The target was a bacterial DnaJ domain-containing protein, possibly just one domain of it.

Target sequence: KESEQIKIDKAYKLLNVSQGEELSEIKKRFKKLLYKYHPDRVYNQGQEVVDKYTLTFQSIQAAFETIQADKSTQTTLRAS

Starting antibody Fv, with its heavy chain (HC) and light chain (LC) each numbered sequentially: VH: QVQLVQSGAEVKKPGSSVKVSCKASGGSLSKYSVSWVRQAPGQGLEWMGGITPKYNLTNYAQKFQGRVTITADESSAYMELSSLRSEDTAVYYCATGDPNYLNGPLEYWGQGTLVTVSS VL: DIQMTQSPSTLSASVGDRVTITCRASQNVYSVLAWYQQKPGKAPNLLIYKASVLQTGVPSRFSGSGSGTEFTLTISSLQPDDLATYYCQQYDDPSTFGQGTKVEVK

Predicted structure:
Amino acid sequence: KESEQIKIDKAYKLLNVSQGEELSEIKKRFKKLLYKYHPDRVYNQGQEVVDKYTLTFQSIQAAFETIQADKSTQTTLRAS
Amino acid sequence: QVQLVQSGAEVKKPGSSVKVSCKASGGSLSKYSVSWVRQAPGQGLEWMGGITPKYNLTNYAQKFQGRVTITADESSAYMELSSLRSEDTAVYYCATGDPNYLNGPLEYWGQGTLVTVSS
Amino acid sequence: DIQMTQSPSTLSASVGDRVTITCRASQNVYSVLAWYQQKPGKAPNLLIYKASVLQTGVPSRFSGSGSGTEFTLTISSLQPDDLATYYCQQYDDPSTFGQGTKVEVK
């Protein structure tokens, strides 16, 4: 539970959005970040740069998924 | 590898709407992005918009903003174009790409759906 | 929206010729560019993405180069199966296609 809240807090911080913002506004920022960090943008800048963009891209996706789950009616799937 | 099967040809009157479907054969669209691309007779390809079903995230070309709606369910994507005009006569394609790379590249294409708008 | 301009619009060539098609973007699209082949009555077929990466199953006579605003598709030795219309696509945001290049015999 505490680990789950830390994961949620980090997701909002990563996308630079507050937890009170509506999902529709968060989607706009998510889309902007995905375009900015698209790995194909840096394909010709060497593998090290491509790897950095890919990791950032994946982190942005994971953060948005966490936020999306948090925003839905707080129905949390818990394996127990 | 996915096969995309689109709905059949349609003949429409000006001012009406059309909804074209695109079904993933034997599978799910949840691991793909889906774009809609049209081609008027004798003309080039025109990207209309797309959806990433995993996030329910849509993107539309400026030309079609306000007239086009793209949706998806588990196995199908849909494109609805409203306020049809004769200039909208075209073959409409759905195409899929990697959901991790927005808007393309477009690897798998449907067979196309001819929409004819005539008075 | 980013405009993509292809040249030439029509290209006449013989089997065995080296064919070069160019695509120019109105602003920097980095390497976020794909090439497609389309034959009459058929859906387009992906040839190249990331400007230079050949799609699986595409013959090695096809190659792509460029970045930023200027891109080239090359067919090193034209085959009869290559007579088609070719399109570039920037797939940054929002996506746009070039107007196409029709490759004809002679």

Nothing was measured in the lab: every structure was computed, and every effect was judged from a predicted interface.

## Trial 1: LC Y30H, S31H and D92Y

The LC Y30H, S31H and D92Y variant showed reduced predicted binding relative to the template, meaning the best design so far, here the starting one. LC H30 still lay against the target's R41, and LC H31 settled against its Y43 and N44. LC Y92 also reached R41 but, being uncharged, could not keep the aspartate's salt bridge. That loss may have mattered, although contacts also shifted elsewhere, and mutations made together cannot be judged separately.

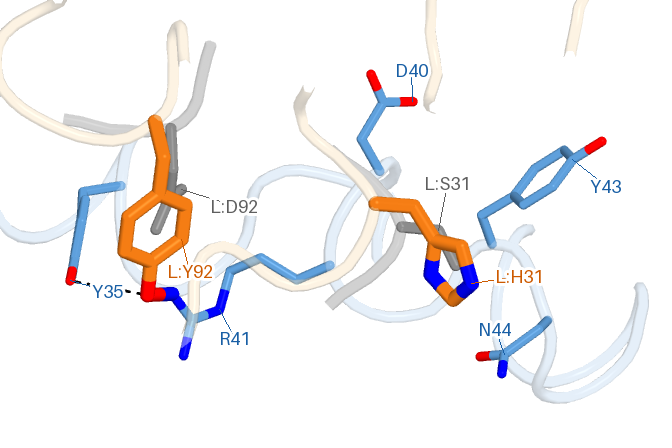
LC S31H and D92Y with target Y35, D40, R41, Y43 and N44, with old side chains gray, new ones orange and target residues blue. In every panel, a dashed line is a polar contact in that particular model; the text follows the consensus of the predictions, so the two can differ.

## Trial 2: HC Y55R and LC Y91H

Compared with the template, the binder carrying HC Y55R and LC Y91H showed a large loss of predicted affinity. HC Y55, in CDR-H2, had rested against target F30, F64 and E65 and hydrogen-bonded to E65, while LC Y91 had hydrogen-bonded to target D40. The variant could not be placed reliably, so its contacts were unknown. A flexible, charged arginine was plausibly a poor substitute for a ring beside phenylalanines.

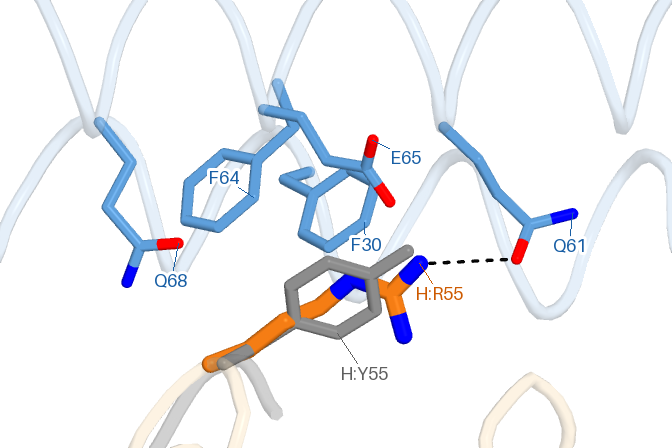
HC Y55R with target F30, Q61, F64, E65 and Q68.

## Trial 3: HC N56S and N103Y

The HC N56S and N103Y variant was built from the template and was predicted to be the weaker binder. HC S56 kept the backbone hydrogen bond to target K27, and HC Y103 only grazed target K31. The larger changes came at their neighbours: HC N59 and L102 lost their hold on target Y35, and HC T58 its bond to K31. This indirect disturbance may have outweighed new contacts with K31 and target F57.

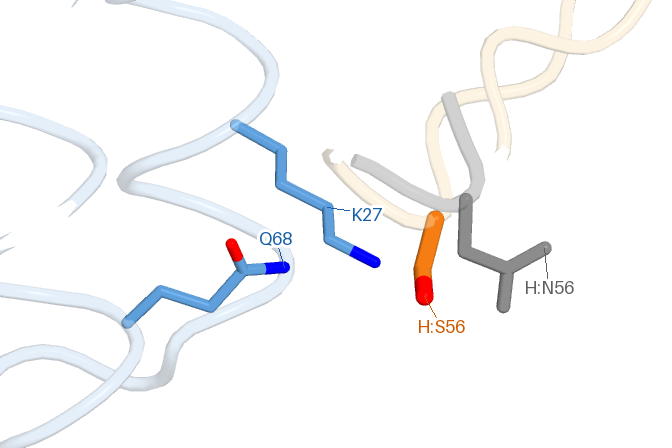
HC N56S with target K27 and Q68.

## Trial 4: HC L57E and Y101H

Where HC L57E and Y101H were made, predicted affinity fell sharply. HC L57 had nestled against target K27 and F30, and HC Y101, in CDR-H3, had covered target H38, P39 and D40. No dependable binding arrangement emerged for the variant. Putting a charge beside F30 or shrinking the CDR-H3 ring could each have been costly.

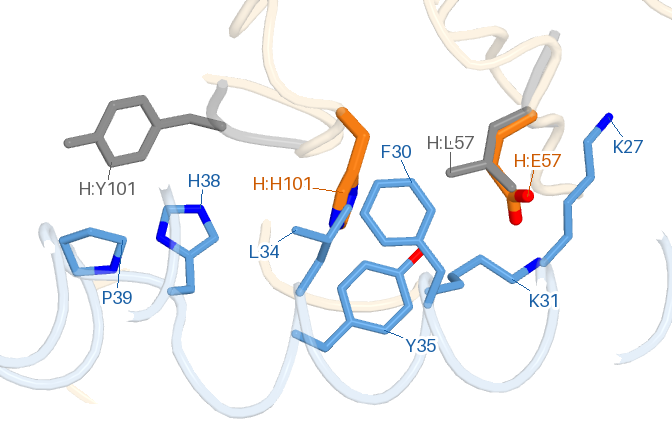
HC Y101H and L57E, laid onto the earlier design's pose, with target K27, F30, K31, L34, Y35, H38 and P39.

## Trial 5: HC D98S, LC S31I and D93E

The variant with HC D98S, LC S31I and LC D93E showed improved predicted binding and became the template. In CDR-L1, serine 31 had only brushed the target, whereas isoleucine pressed against target D40 and Y43. LC Y30 and the framework residue LC S67 also engaged Y43, although LC V32 and K50 gave up contacts. HC 98 made no lasting contact in either form, and LC E93 lost the aspartate's hydrogen bond to target Y35. Closer packing around Y43 was the likeliest source of the gain.

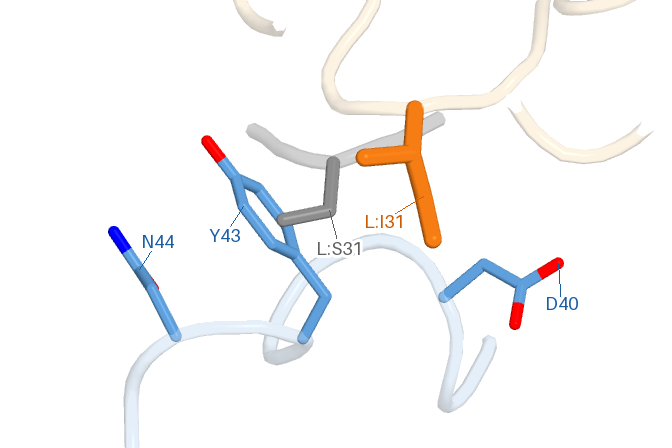
LC S31I with target D40, Y43 and N44.

## Trial 6: LC Y30D and K50S

Against the new template, the binder carrying LC Y30D and K50S showed a large loss of predicted affinity. LC D30 formed a salt bridge with target R41, and LC S50 hydrogen-bonded to target D40 and touched Y43. However, LC 30 and S67 both let go of Y43. The new polar bonds apparently did not make up for this, perhaps because charged and polar groups must shed water to pair.

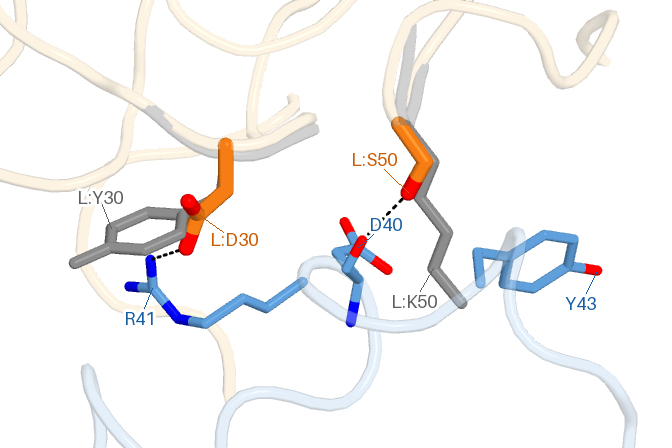
LC Y30D and K50S with target D40, R41 and Y43, the old binder laid onto the new pose.

## Trial 7: LC Y30D, I31Y and E93Q

Built from the same template, the LC Y30D, I31Y and E93Q variant was the weaker binder in the prediction. LC D30 again traded target Y43 for a salt bridge with R41, and LC S67 again lost Y43. LC Y31 lay against target Y43 and N44 but left D40, while LC 93 stayed at the fringe of target Y35. The repeated pattern suggested that the original arrangement around Y43 was worth more than the added charge pair.

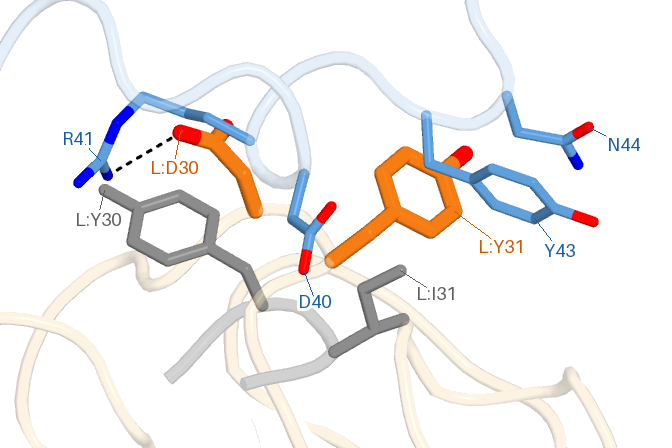
LC I31Y and Y30D with target D40, R41, Y43 and N44.

## Trial 8: HC Y55F, L57F and N100T

With HC Y55F, L57F and N100T, modelled affinity dropped steeply. HC F55 stayed against target F30 and F64 but, lacking a hydroxyl, lost the bonds to target E65 and Q68. HC F57 kept target K31 while losing K27 and F30. HC T100 retained a backbone bond to target H38 but no longer reached target F57 or Q61. Each substitution looked conservative, yet each removed specific contacts.

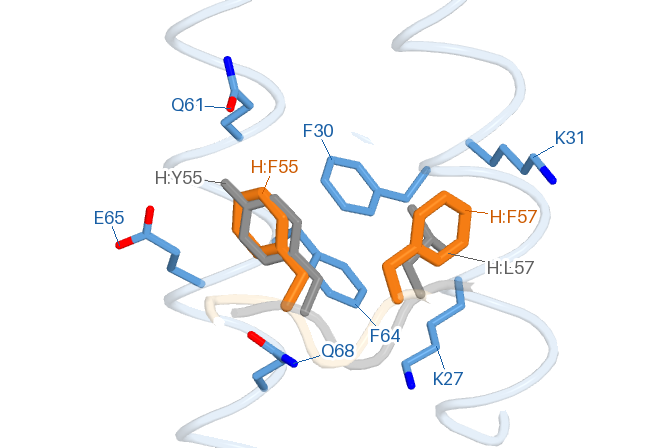
HC Y55F and L57F with target K27, F30, K31, Q61, F64, E65 and Q68.

## Trial 9: HC Y101R and LC Y30W

The HC Y101R and LC Y30W variant showed greatly reduced predicted binding. HC Y101 had hydrogen-bonded to target H38 and D40; arginine stayed against H38 but replaced those bonds with a salt bridge to D40. LC W30 preserved the contacts with target R41 and Y43. Suspicion therefore fell mainly on HC 101, where charge seemed unable to stand in for tyrosine's shape and hydroxyl.

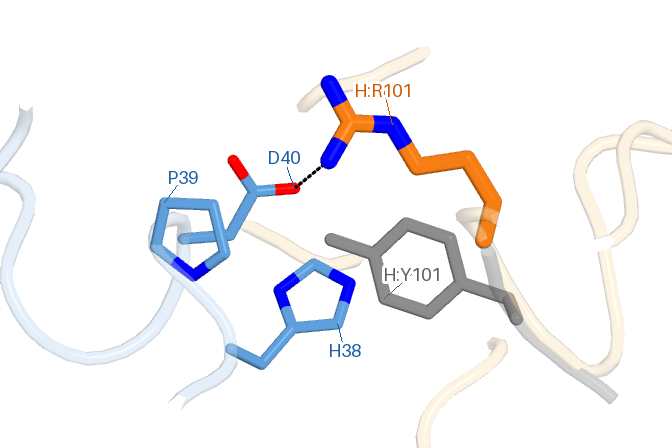
HC Y101R with target H38, P39 and D40.

## Trial 10: HC Y101T and LC Y30H

Relative to the template, the binder carrying HC Y101T and LC Y30H suffered a large loss of computed affinity. LC H30 still met target R41 and Y43. HC T101, however, scarcely reached target H38 and bonded to neither H38 nor D40. Threonine has a hydroxyl too, but probably held it too close to the backbone to be useful here.

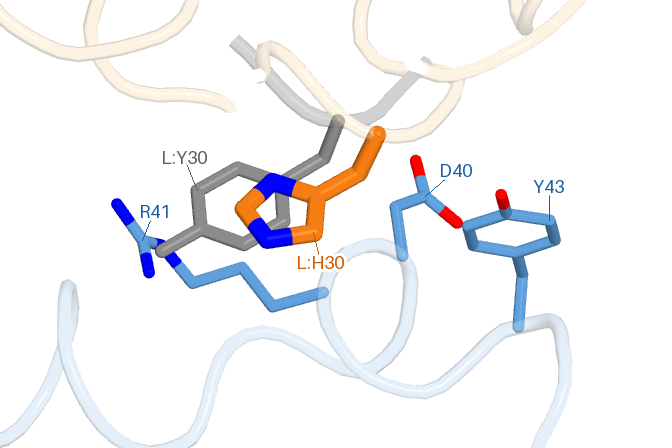
LC Y30H with target D40, R41 and Y43.

## Trial 11: HC N56D and LC P94T

The HC N56D and LC P94T variant was predicted to be the stronger binder and became the template. HC D56 kept its backbone hydrogen bond to target K27 and added a salt bridge to it. Aspartate is almost the same shape as asparagine, so it could add charge without sacrificing fit. LC 94 had no persistent target contact, but its neighbour LC E93 gained a backbone bond to target Y35, possibly because removing proline freed the loop. Either mutation could have contributed.

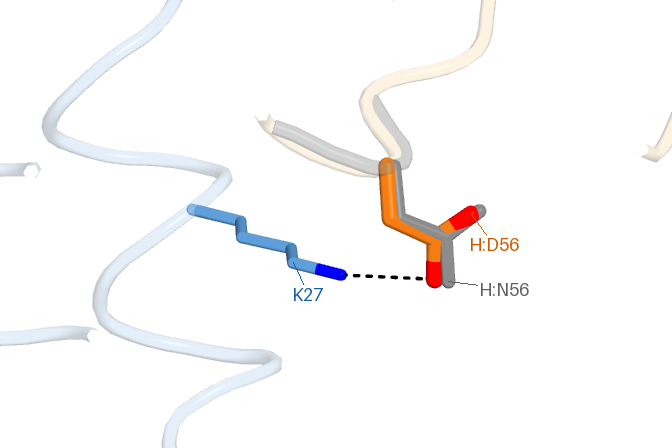
HC N56D with target K27.

## Trial 12: HC Y101T and LC Y30R

When HC Y101T and LC Y30R were introduced, predicted affinity plunged. HC T101 touched target H38 but lost the tyrosine's packing and hydrogen bond with D40. LC R30 left target Y43 and brought a positive charge close to target R41, a likely repulsion. Every replacement of HC Y101 had now accompanied a large predicted loss, though always alongside another mutation.

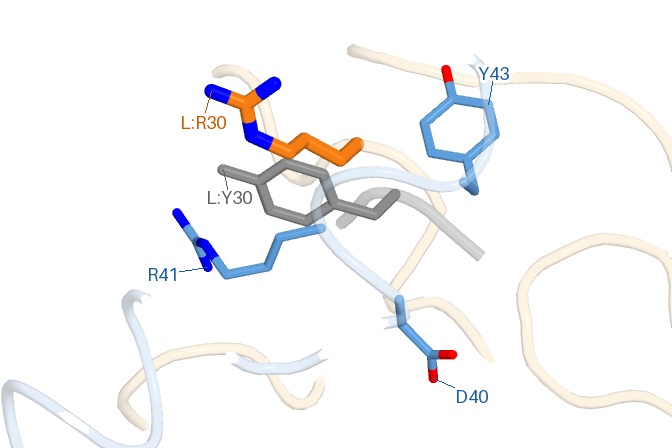
LC Y30R with target D40, R41 and Y43.

## Trial 13: LC I31G and E93D

The LC I31G and E93D variant showed reduced predicted binding. Glycine removed the side chain that had lain against target D40 and Y43, and LC Y30 also slipped off Y43. In this template, LC E93 had a backbone bond to target Y35 and a salt bridge with R41. Aspartate, one carbon shorter, merely rested against Y35. Both mutations partly undid trial 5, supporting a role for side-chain reach at these positions.

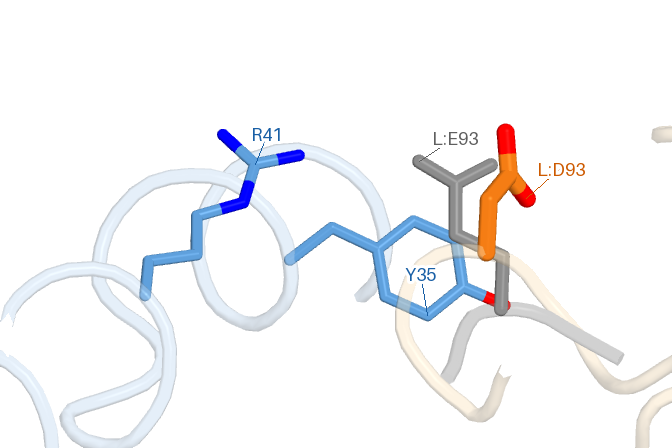
LC E93D with target Y35 and R41.

## Trial 14: HC N59Q, LC Y30F and K50R

The binder carrying HC N59Q, LC Y30F and LC K50R showed essentially no change in predicted affinity, and the template was retained. LC F30 kept both target R41 and Y43, suggesting that the ring mattered more than the hydroxyl. LC R50 preserved the lysine's salt bridge with target D40. HC Q59 lost hydrogen bonds to target K31 and Y35 and simply leaned on K31, which was either tolerated or offset by the other mutations.

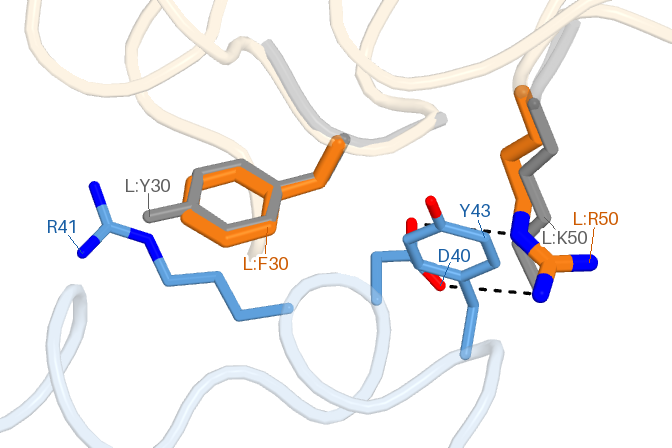
LC Y30F and K50R with target D40, R41 and Y43.

## Trial 15: HC N100H and LC E93A

The HC N100H and LC E93A variant came out as the weaker binder in the prediction. HC N100 had bonded to target H38 and Q61 and sat against target F57, whereas the bulkier histidine only skimmed them. LC A93 kept the backbone bond and packing with target Y35 but lost the salt bridge to R41. With both histidine and threonine falling short, HC 100 appeared to need asparagine's particular geometry.

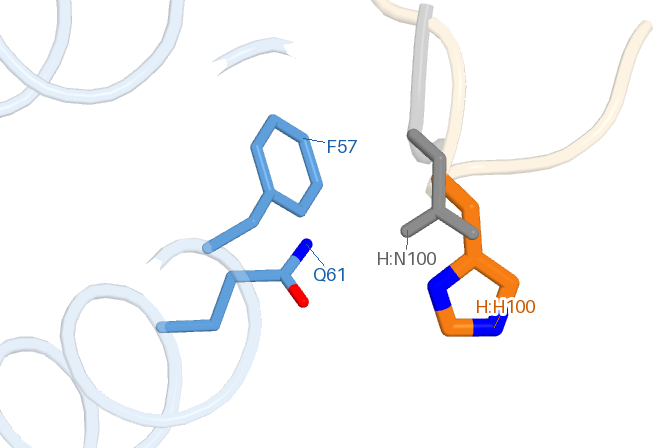
HC N100H with target F57 and Q61.

## Trial 16: HC K54Y and Y55H

Where HC K54Y and Y55H were made, modelled affinity slipped. HC Y54 still lay against target E65 but could not form the lysine's salt bridge. HC H55 kept target F30 and F64 and the hydrogen bond to E65, while losing its packing with E65 and the bond to Q68. Histidine thus seemed to do only part of tyrosine's job, though the lost charge pair might equally explain the decline.

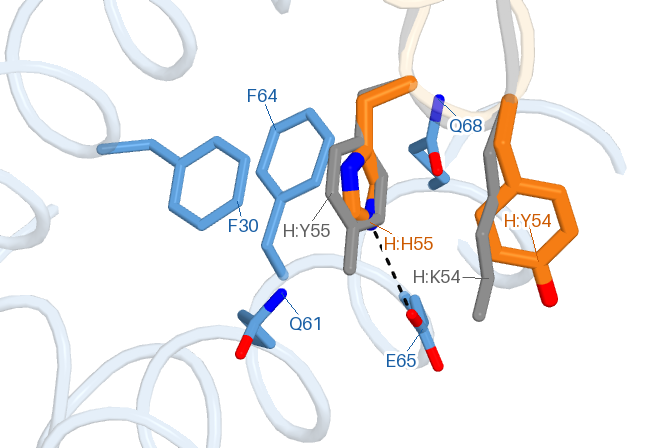
HC Y55H and K54Y with target F30, Q61, F64, E65 and Q68.

## Trial 17: LC V32S and V53T

The LC V32S and V53T variant showed improved predicted binding and became the template. LC 32 only grazed target D40 before and after, LC 53 in CDR-L2 had no stable contact, and LC K50 lost its packing with D40. The contacts did not explain the gain. More polar side chains may simply have suited the wet edge of the interface.

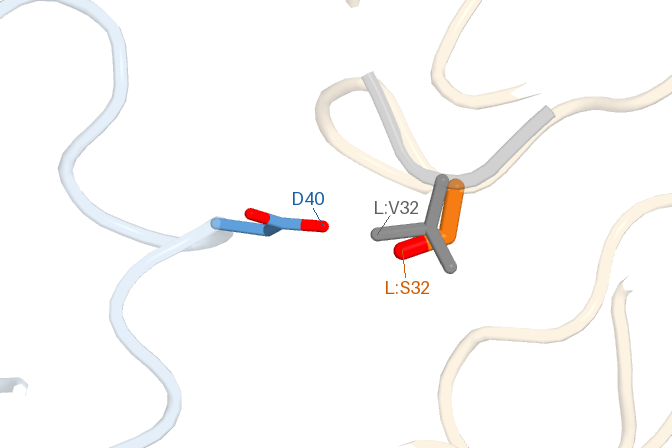
LC V32S with target D40.

## Trial 18: LC I31L and D92N

Compared with that template, the binder carrying LC I31L and D92N showed a loss of predicted affinity. Leucine kept target Y43 but missed D40, hinting that isoleucine's branching close to the backbone fitted better. LC N92 lost the salt bridge and made only faint contact with target R41, and a new hydrogen bond from LC Y30 to R41 apparently did not compensate. As in trial 1, removing the charge at LC 92 went with a predicted decline.

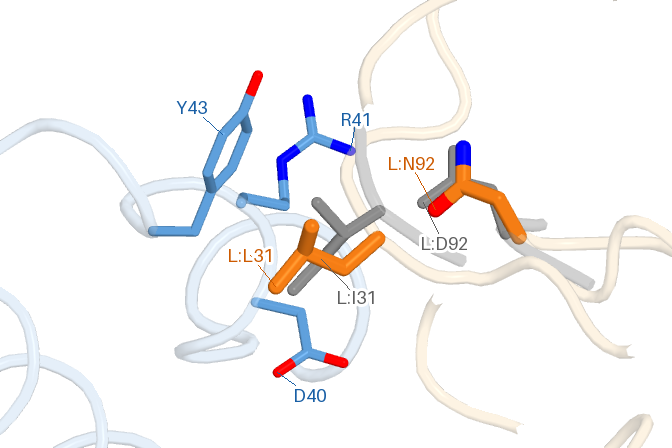
LC I31L and D92N with target D40, R41 and Y43.

## The final design and what the predictions favored

The best design was that of trial 17, carrying HC N56D and D98S with LC S31I, V32S, V53T, D93E and P94T. It was predicted to bind far better than the start, with a confidently modelled interface.

Final sequence: VH: QVQLVQSGAEVKKPGSSVKVSCKASGGSLSKYSVSWVRQAPGQGLEWMGGITPKYDLTNYAQKFQGRVTITADESSAYMELSSLRSEDTAVYYCATGSPNYLNGPLEYWGQGTLVTVSS VL: DIQMTQSPSTLSASVGDRVTITCRASQNVYISLAWYQQKPGKAPNLLIYKASTLQTGVPSRFSGSGSGTEFTLTISSLQPDDLATYYCQQYDETSTFGQGTKVEVK

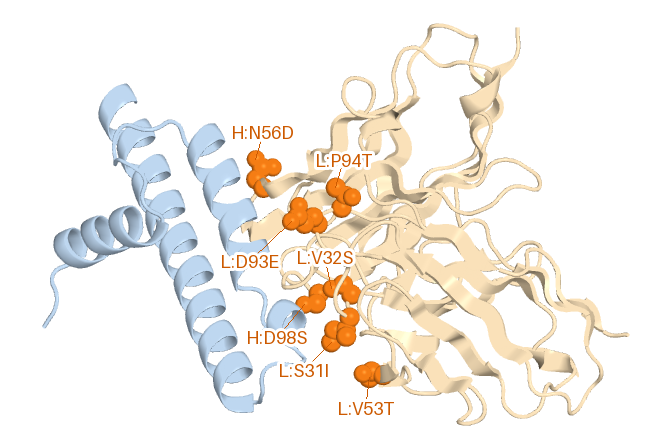
The whole final complex, with the target pale blue, the binder pale orange and side chains that differ from the start as orange spheres.

On the heavy chain, the predictions favored tyrosine at HC 55, with its ring against target F30 and F64 and a hydrogen bond to E65. Around it they favored lysine at HC 54 for target E65, aspartate at HC 56 for K27, and leucine at HC 57 against K27, F30 and K31. In CDR-H3, they favored asparagine at HC 100 for target H38, F57 and Q61, and tyrosine at HC 101 across H38 and D40. HC L102, never varied, covered target L34 and Y35.

On the light chain, they favored tyrosine or phenylalanine at LC 30 between target R41 and Y43, and isoleucine at LC 31 against D40 and Y43. Aspartate at LC 92 and the longer glutamate at LC 93 paired with target R41. A basic side chain suited LC 50, near target D40, and small polar ones suited LC 32 and 53.

The predictions argued against replacing HC Y55 or Y101, putting either charge at LC 30, and neutralizing the partners of target R41 and E65. Since mutations always came in groups, these preferences remained inferences. Overall, added salt bridges were favored when they preserved the existing fit, and disfavored when they cost an aromatic contact.